Substitutions in a nanobody designed against ArsD

The target was the arsenical resistance operon trans-acting repressor ArsD from Eubacterium.

Target sequence: MKVLELFEPAAIDVSDEDARVDAVIQALVNAGETVKRYDIIGMKKDFAENEMVENLLDAEGPEVLPITLIDGVLVKQGGYPSNTEIANWFGITEDTIAACCRASGKGCGSCGGCGGKHES

Starting nanobody, numbered sequentially along the chain: EVQLLESGGGEVQPGGSLRLSCAASGFTFSENWMSWYRQAPGKQREWVSVITRGGSALYAESVKGRFTISRDNAKNTLYLQMSSLRAEDTAVYYCAKFEDDGGESYDYWGQGTLVTVKP

All structures and binding effects described here were computed and would have to be confirmed by experiment.

(1) R53I replaced a CDR2 arginine that formed a salt bridge with target Glu54 and a hydrogen bond to the backbone of target Ala48. Predicted affinity fell sharply. No reliable binding pose emerged, possibly because the short, branched, uncharged isoleucine could supply neither interaction.

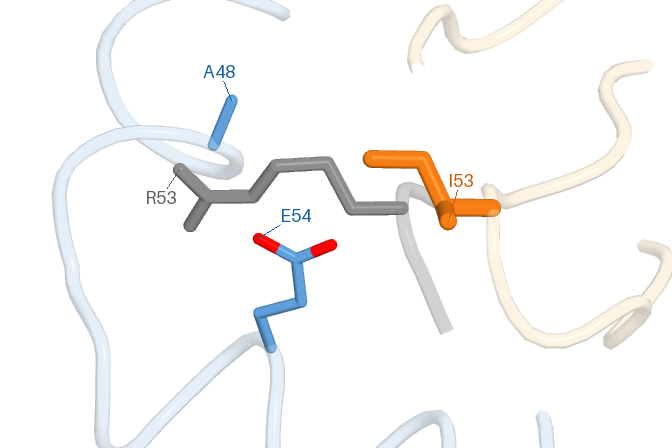
R53I near target Ala48 and Glu54, with the old side chain in gray, the new one in orange and target residues in blue. Each close-up shows one of several predicted models, with close polar atoms joined by dashes; the text counts only contacts that most of the models share.

(2) F98Y and D100Y altered CDR3, where Phe98 lay against target Lys44 and Lys45, and Asp100 paired with Lys45 close to the like-charged target Glu49. The mutant ranked worse than the starting design. Tyr98 retained only the Lys44 contact and Tyr100 scarcely reached Lys45, suggesting a looser hold on this basic patch.

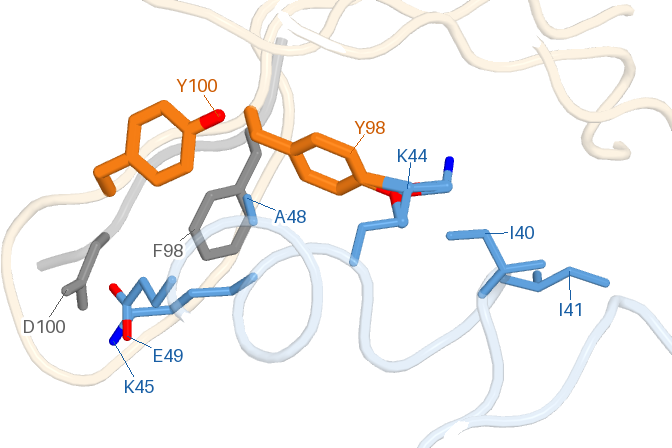
F98Y and D100Y with target Lys44, Lys45, Glu49 and neighboring residues.

(3) D100S alone removed the carboxylate that paired with target Lys45. Predicted affinity was essentially unchanged, and the starting design remained the running best. Ser100 still rested against Lys45, and relief from repulsion by target Glu49 may have offset the lost salt bridge.

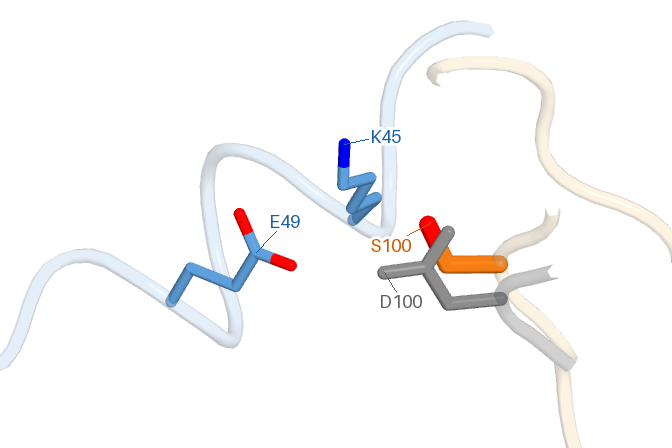
D100S beside target Lys45 and Glu49.

(4) R53N and S56K replaced the arginine paired with target Glu54 and a serine hydrogen-bonded to target Asp58 and the Leu57 backbone. This mutant ranked far lower. It could not be placed reliably on ArsD, so the separate effects were unknown, although asparagine could not have preserved the salt bridge.

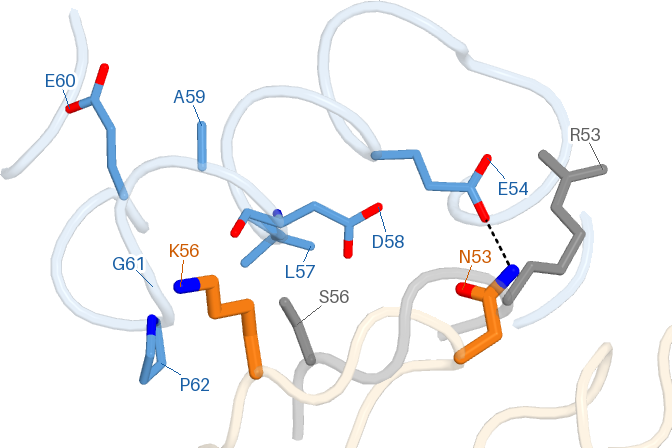
R53N and S56K with target Glu54 and the stretch from Leu57 to Pro62.

(5) V50L, T52R and F98L were combined. Val50 had touched target Ile40, Thr52 had contacted target Glu54 and hydrogen-bonded to Asp58, and Phe98 had met target Lys44 and Lys45. Predicted affinity was much lower. The model gave no dependable complex; crowding by a long arginine at position 52 was one possible cause.

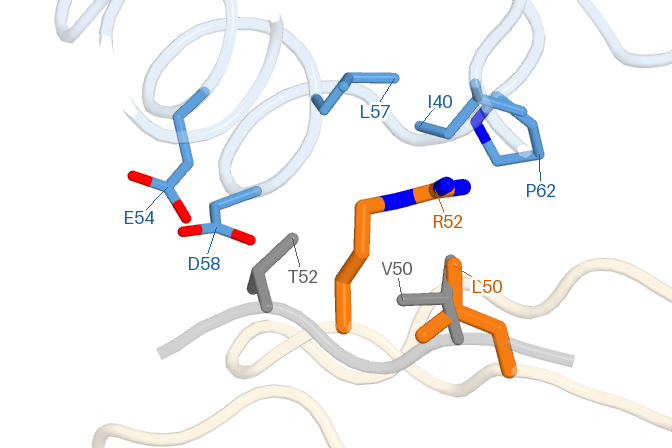
V50L and T52R near target residues including Ile40, Glu54 and Asp58.

(6) S56T, F98D and D100S changed the serine bonded to target Leu57 and Asp58, the phenylalanine on target Lys44 and Lys45, and the aspartate paired with Lys45. Predicted affinity rose, and the mutant became the running best. Thr56 kept both hydrogen bonds and added packing against Leu57. Asp98 lay against Lys44, now also contacted by binder Trp33 and Val50, while Ser100 had no stable partner and some packing against target Ile40 and Leu65 was lost. Since D100S alone had been neutral, the extra methyl group or the negative charge near Lys44 seemed the likelier cause.

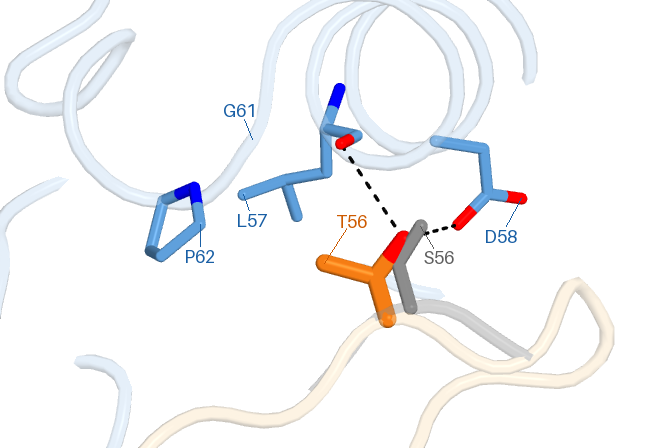
S56T with target Leu57, Asp58, Gly61 and Pro62.

(7) T52Y, G54Y and D98W introduced aromatic rings. Thr52 had engaged target Glu54 and Asp58, binder Gly54 had grazed the same pair, and Asp98 had contacted target Lys44. The mutant ranked far worse than the running best. No trustworthy pose was obtained, perhaps because the rings were too bulky for the close approach of CDR2 to the target helix.

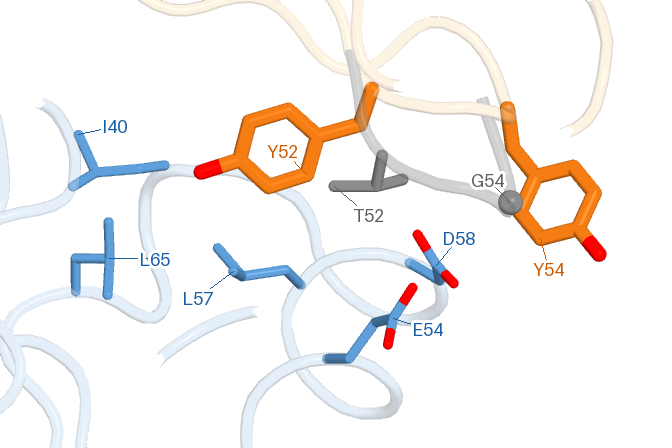
T52Y and G54Y near target residues including Glu54, Leu57 and Asp58.

(8) A57G and G102H replaced a CDR2 alanine that brushed target Pro62 and a CDR3 glycine with no lasting contact. The pair ranked higher and was carried forward. Gly57 and His102 made only marginal contact with target Pro62 and Asp46, respectively, but binder Val50, Thr56 and Ser100 gained packing against target Ile40, Pro62 and Gly42, in that order. The benefit may therefore have come from a resettling of the loops.

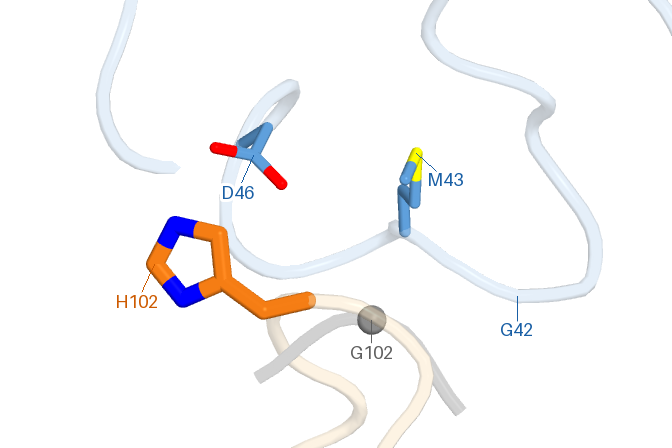
G102H with target Gly42, Met43 and Asp46.

(9) D101H and G103T replaced an aspartate that paired with target Lys45 near the like-charged Asp46, and a glycine that skimmed target Gly42. The ranking hardly moved, and neither substitution was kept. His101 contacted Lys45 and Asp46 and hydrogen-bonded to target Glu49, while Thr103 found no regular partner. Binder Glu99 took over the salt bridge to Lys45, plausibly making the exchange an even one.

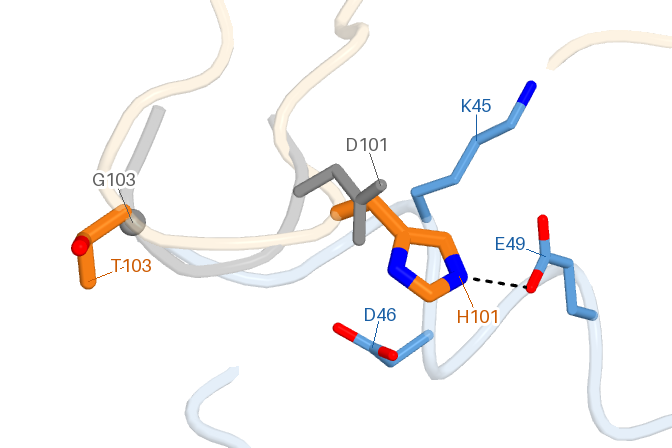
D101H and G103T with target Lys45, Asp46 and Glu49.

(10) R53K, D98Q and S100L came next. Arg53 bridged target Ala48 and Glu54, Asp98 by now formed a salt bridge with target Lys44, and Ser100 touched target Gly42 and shared a backbone hydrogen bond with Lys45. Predicted affinity was lower. Lys53 preserved the Glu54 salt bridge but not the Ala48 bond, Gln98 hardly reached Lys44, and Leu100 leaned on Lys45 without the backbone bond. Any of these losses could have contributed.

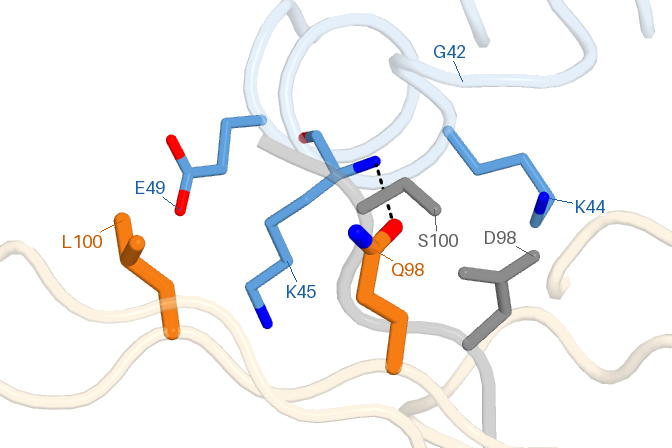
D98Q and S100L with target Gly42, Lys44, Lys45 and Glu49, the old binder superimposed on the new pose.

(11) R53L alone replaced the arginine linking target Ala48 and Glu54. It was expected to reduce affinity. Leu53 kept the packing and the backbone hydrogen bond to Glu54 but lost the salt bridge and the Ala48 bond, implying that nonpolar contact could not stand in for the guanidinium group.

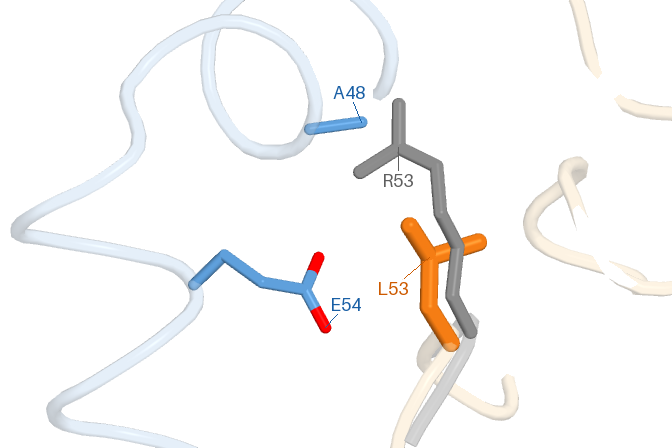
R53L beside target Ala48 and Glu54.

(12) G103Q added a side chain where glycine had only grazed target Gly42. The mutant ranked better and became the running best. Gln103 itself made no persistent contact, but binder Glu99 gained a salt bridge to target Lys45, and binder His102 packed against target Tyr38 and hydrogen-bonded through its backbone to Asp46. Glutamine may have favored a CDR3 conformation that presented these neighbors better, an advantage not seen with threonine in mutant 9.

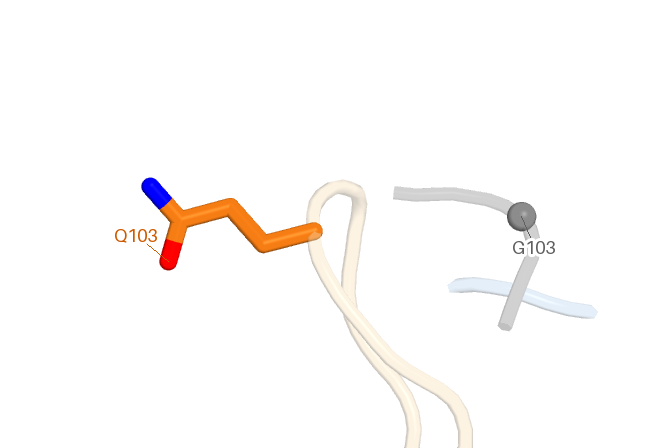
G103Q, with the old binder superimposed on the new pose and no target residue near enough to draw.

(13) R53Q and E99R replaced the salt-bridge partners of target Glu54 and Lys45, respectively. A large fall in predicted affinity followed. Both bridges disappeared, along with the bond to target Ala48 and the backbone bonds from binder Ser100 to target Lys44 and Lys45. Arg99 made little contact, and repulsion from the lysines probably compounded the loss of Arg53.

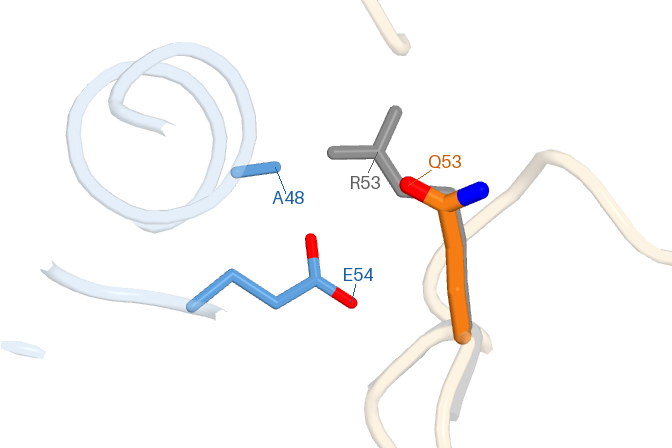
R53Q beside target Ala48 and Glu54.

(14) D98Y exchanged the aspartate paired with target Lys44 for an aromatic residue. The mutant ranked lower. Tyr98 spread across target Lys44, Lys45 and Ala48, but the salt bridge was gone and binder Trp47 and Val50 lost contact with Lys44. A compact, complementary charge appeared to matter more here than broader packing.

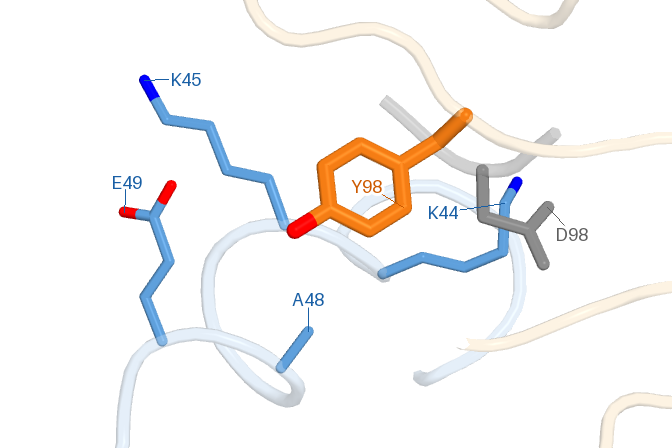
D98Y with target Lys44, Lys45, Ala48 and Glu49.

(15) W33I, G55N and D98Y were made together. Trp33 in CDR1 had contacted target Ile40, Phe47, Ala48 and Leu57 and hydrogen-bonded to Glu54, Gly55 had brushed target Asp58, and Asp98 had paired with target Lys44. Predicted affinity fell steeply. The nanobody shifted, with Ile33 reaching only Ala48, Asn55 remaining peripheral and Tyr98 resting on Lys44. The drop exceeded that for D98Y alone, most plausibly through loss of the indole ring, although W33I was not tested separately.

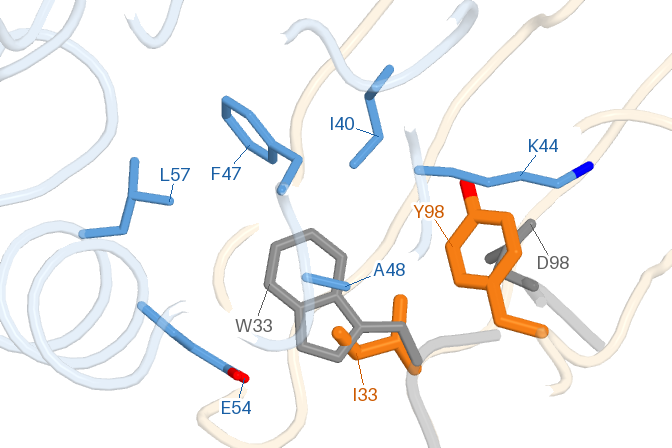
W33I and D98Y with target Ile40, Lys44, Phe47, Ala48, Glu54 and Leu57.

(16) H102V replaced the histidine that lay against target Tyr38 and hydrogen-bonded to target Asp46 through both side chain and backbone. It ranked worse than the running best. Val102 had no sustained contact, and the binder also lost the Glu99 salt bridge and Ser100 backbone bonds, suggesting that histidine had helped anchor the surrounding loop.

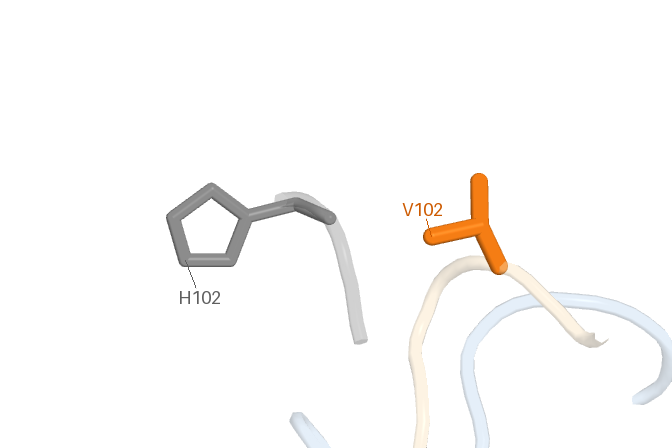
H102V, with the old binder superimposed on the new pose and no target residue within drawing range.

The best design overall was mutant 12, which carried S56T, A57G, F98D, D100S, G102H and G103Q. It ranked far better than the starting nanobody, and its interface was predicted with confidence.

Final sequence: EVQLLESGGGEVQPGGSLRLSCAASGFTFSENWMSWYRQAPGKQREWVSVITRGGTGLYAESVKGRFTISRDNAKNTLYLQMSSLRAEDTAVYYCAKDESDHQESYDYWGQGTLVTVKP

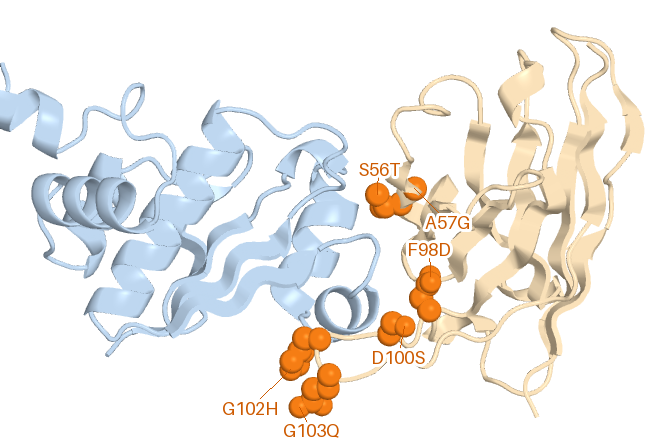
The final complex, with ArsD in pale blue, the nanobody in pale orange and the substituted side chains as orange spheres.

The predictions favored a binder that matched two oppositely charged patches on ArsD and covered the adjoining nonpolar surface with a large aromatic residue, Trp33. The acidic helix bearing target Glu54 and Asp58 was best served by binder Arg53, with small hydroxyl-bearing threonines at positions 52 and 56. The basic patch of target Lys44 and Lys45 suited acidic residues at binder positions 98 and 99, supported by the Ser100 backbone and framework Tyr37 and Trp47. Binder His102 engaged target Tyr38 and Asp46, apparently with indirect help from Gln103. The predictions disfavored replacing Arg53, or putting tyrosine at position 98 or valine at 102. On the weaker evidence of combined substitutions, they also disfavored bulky residues at binder positions 52 and 54, a positive charge at 99 and a smaller side chain at 33.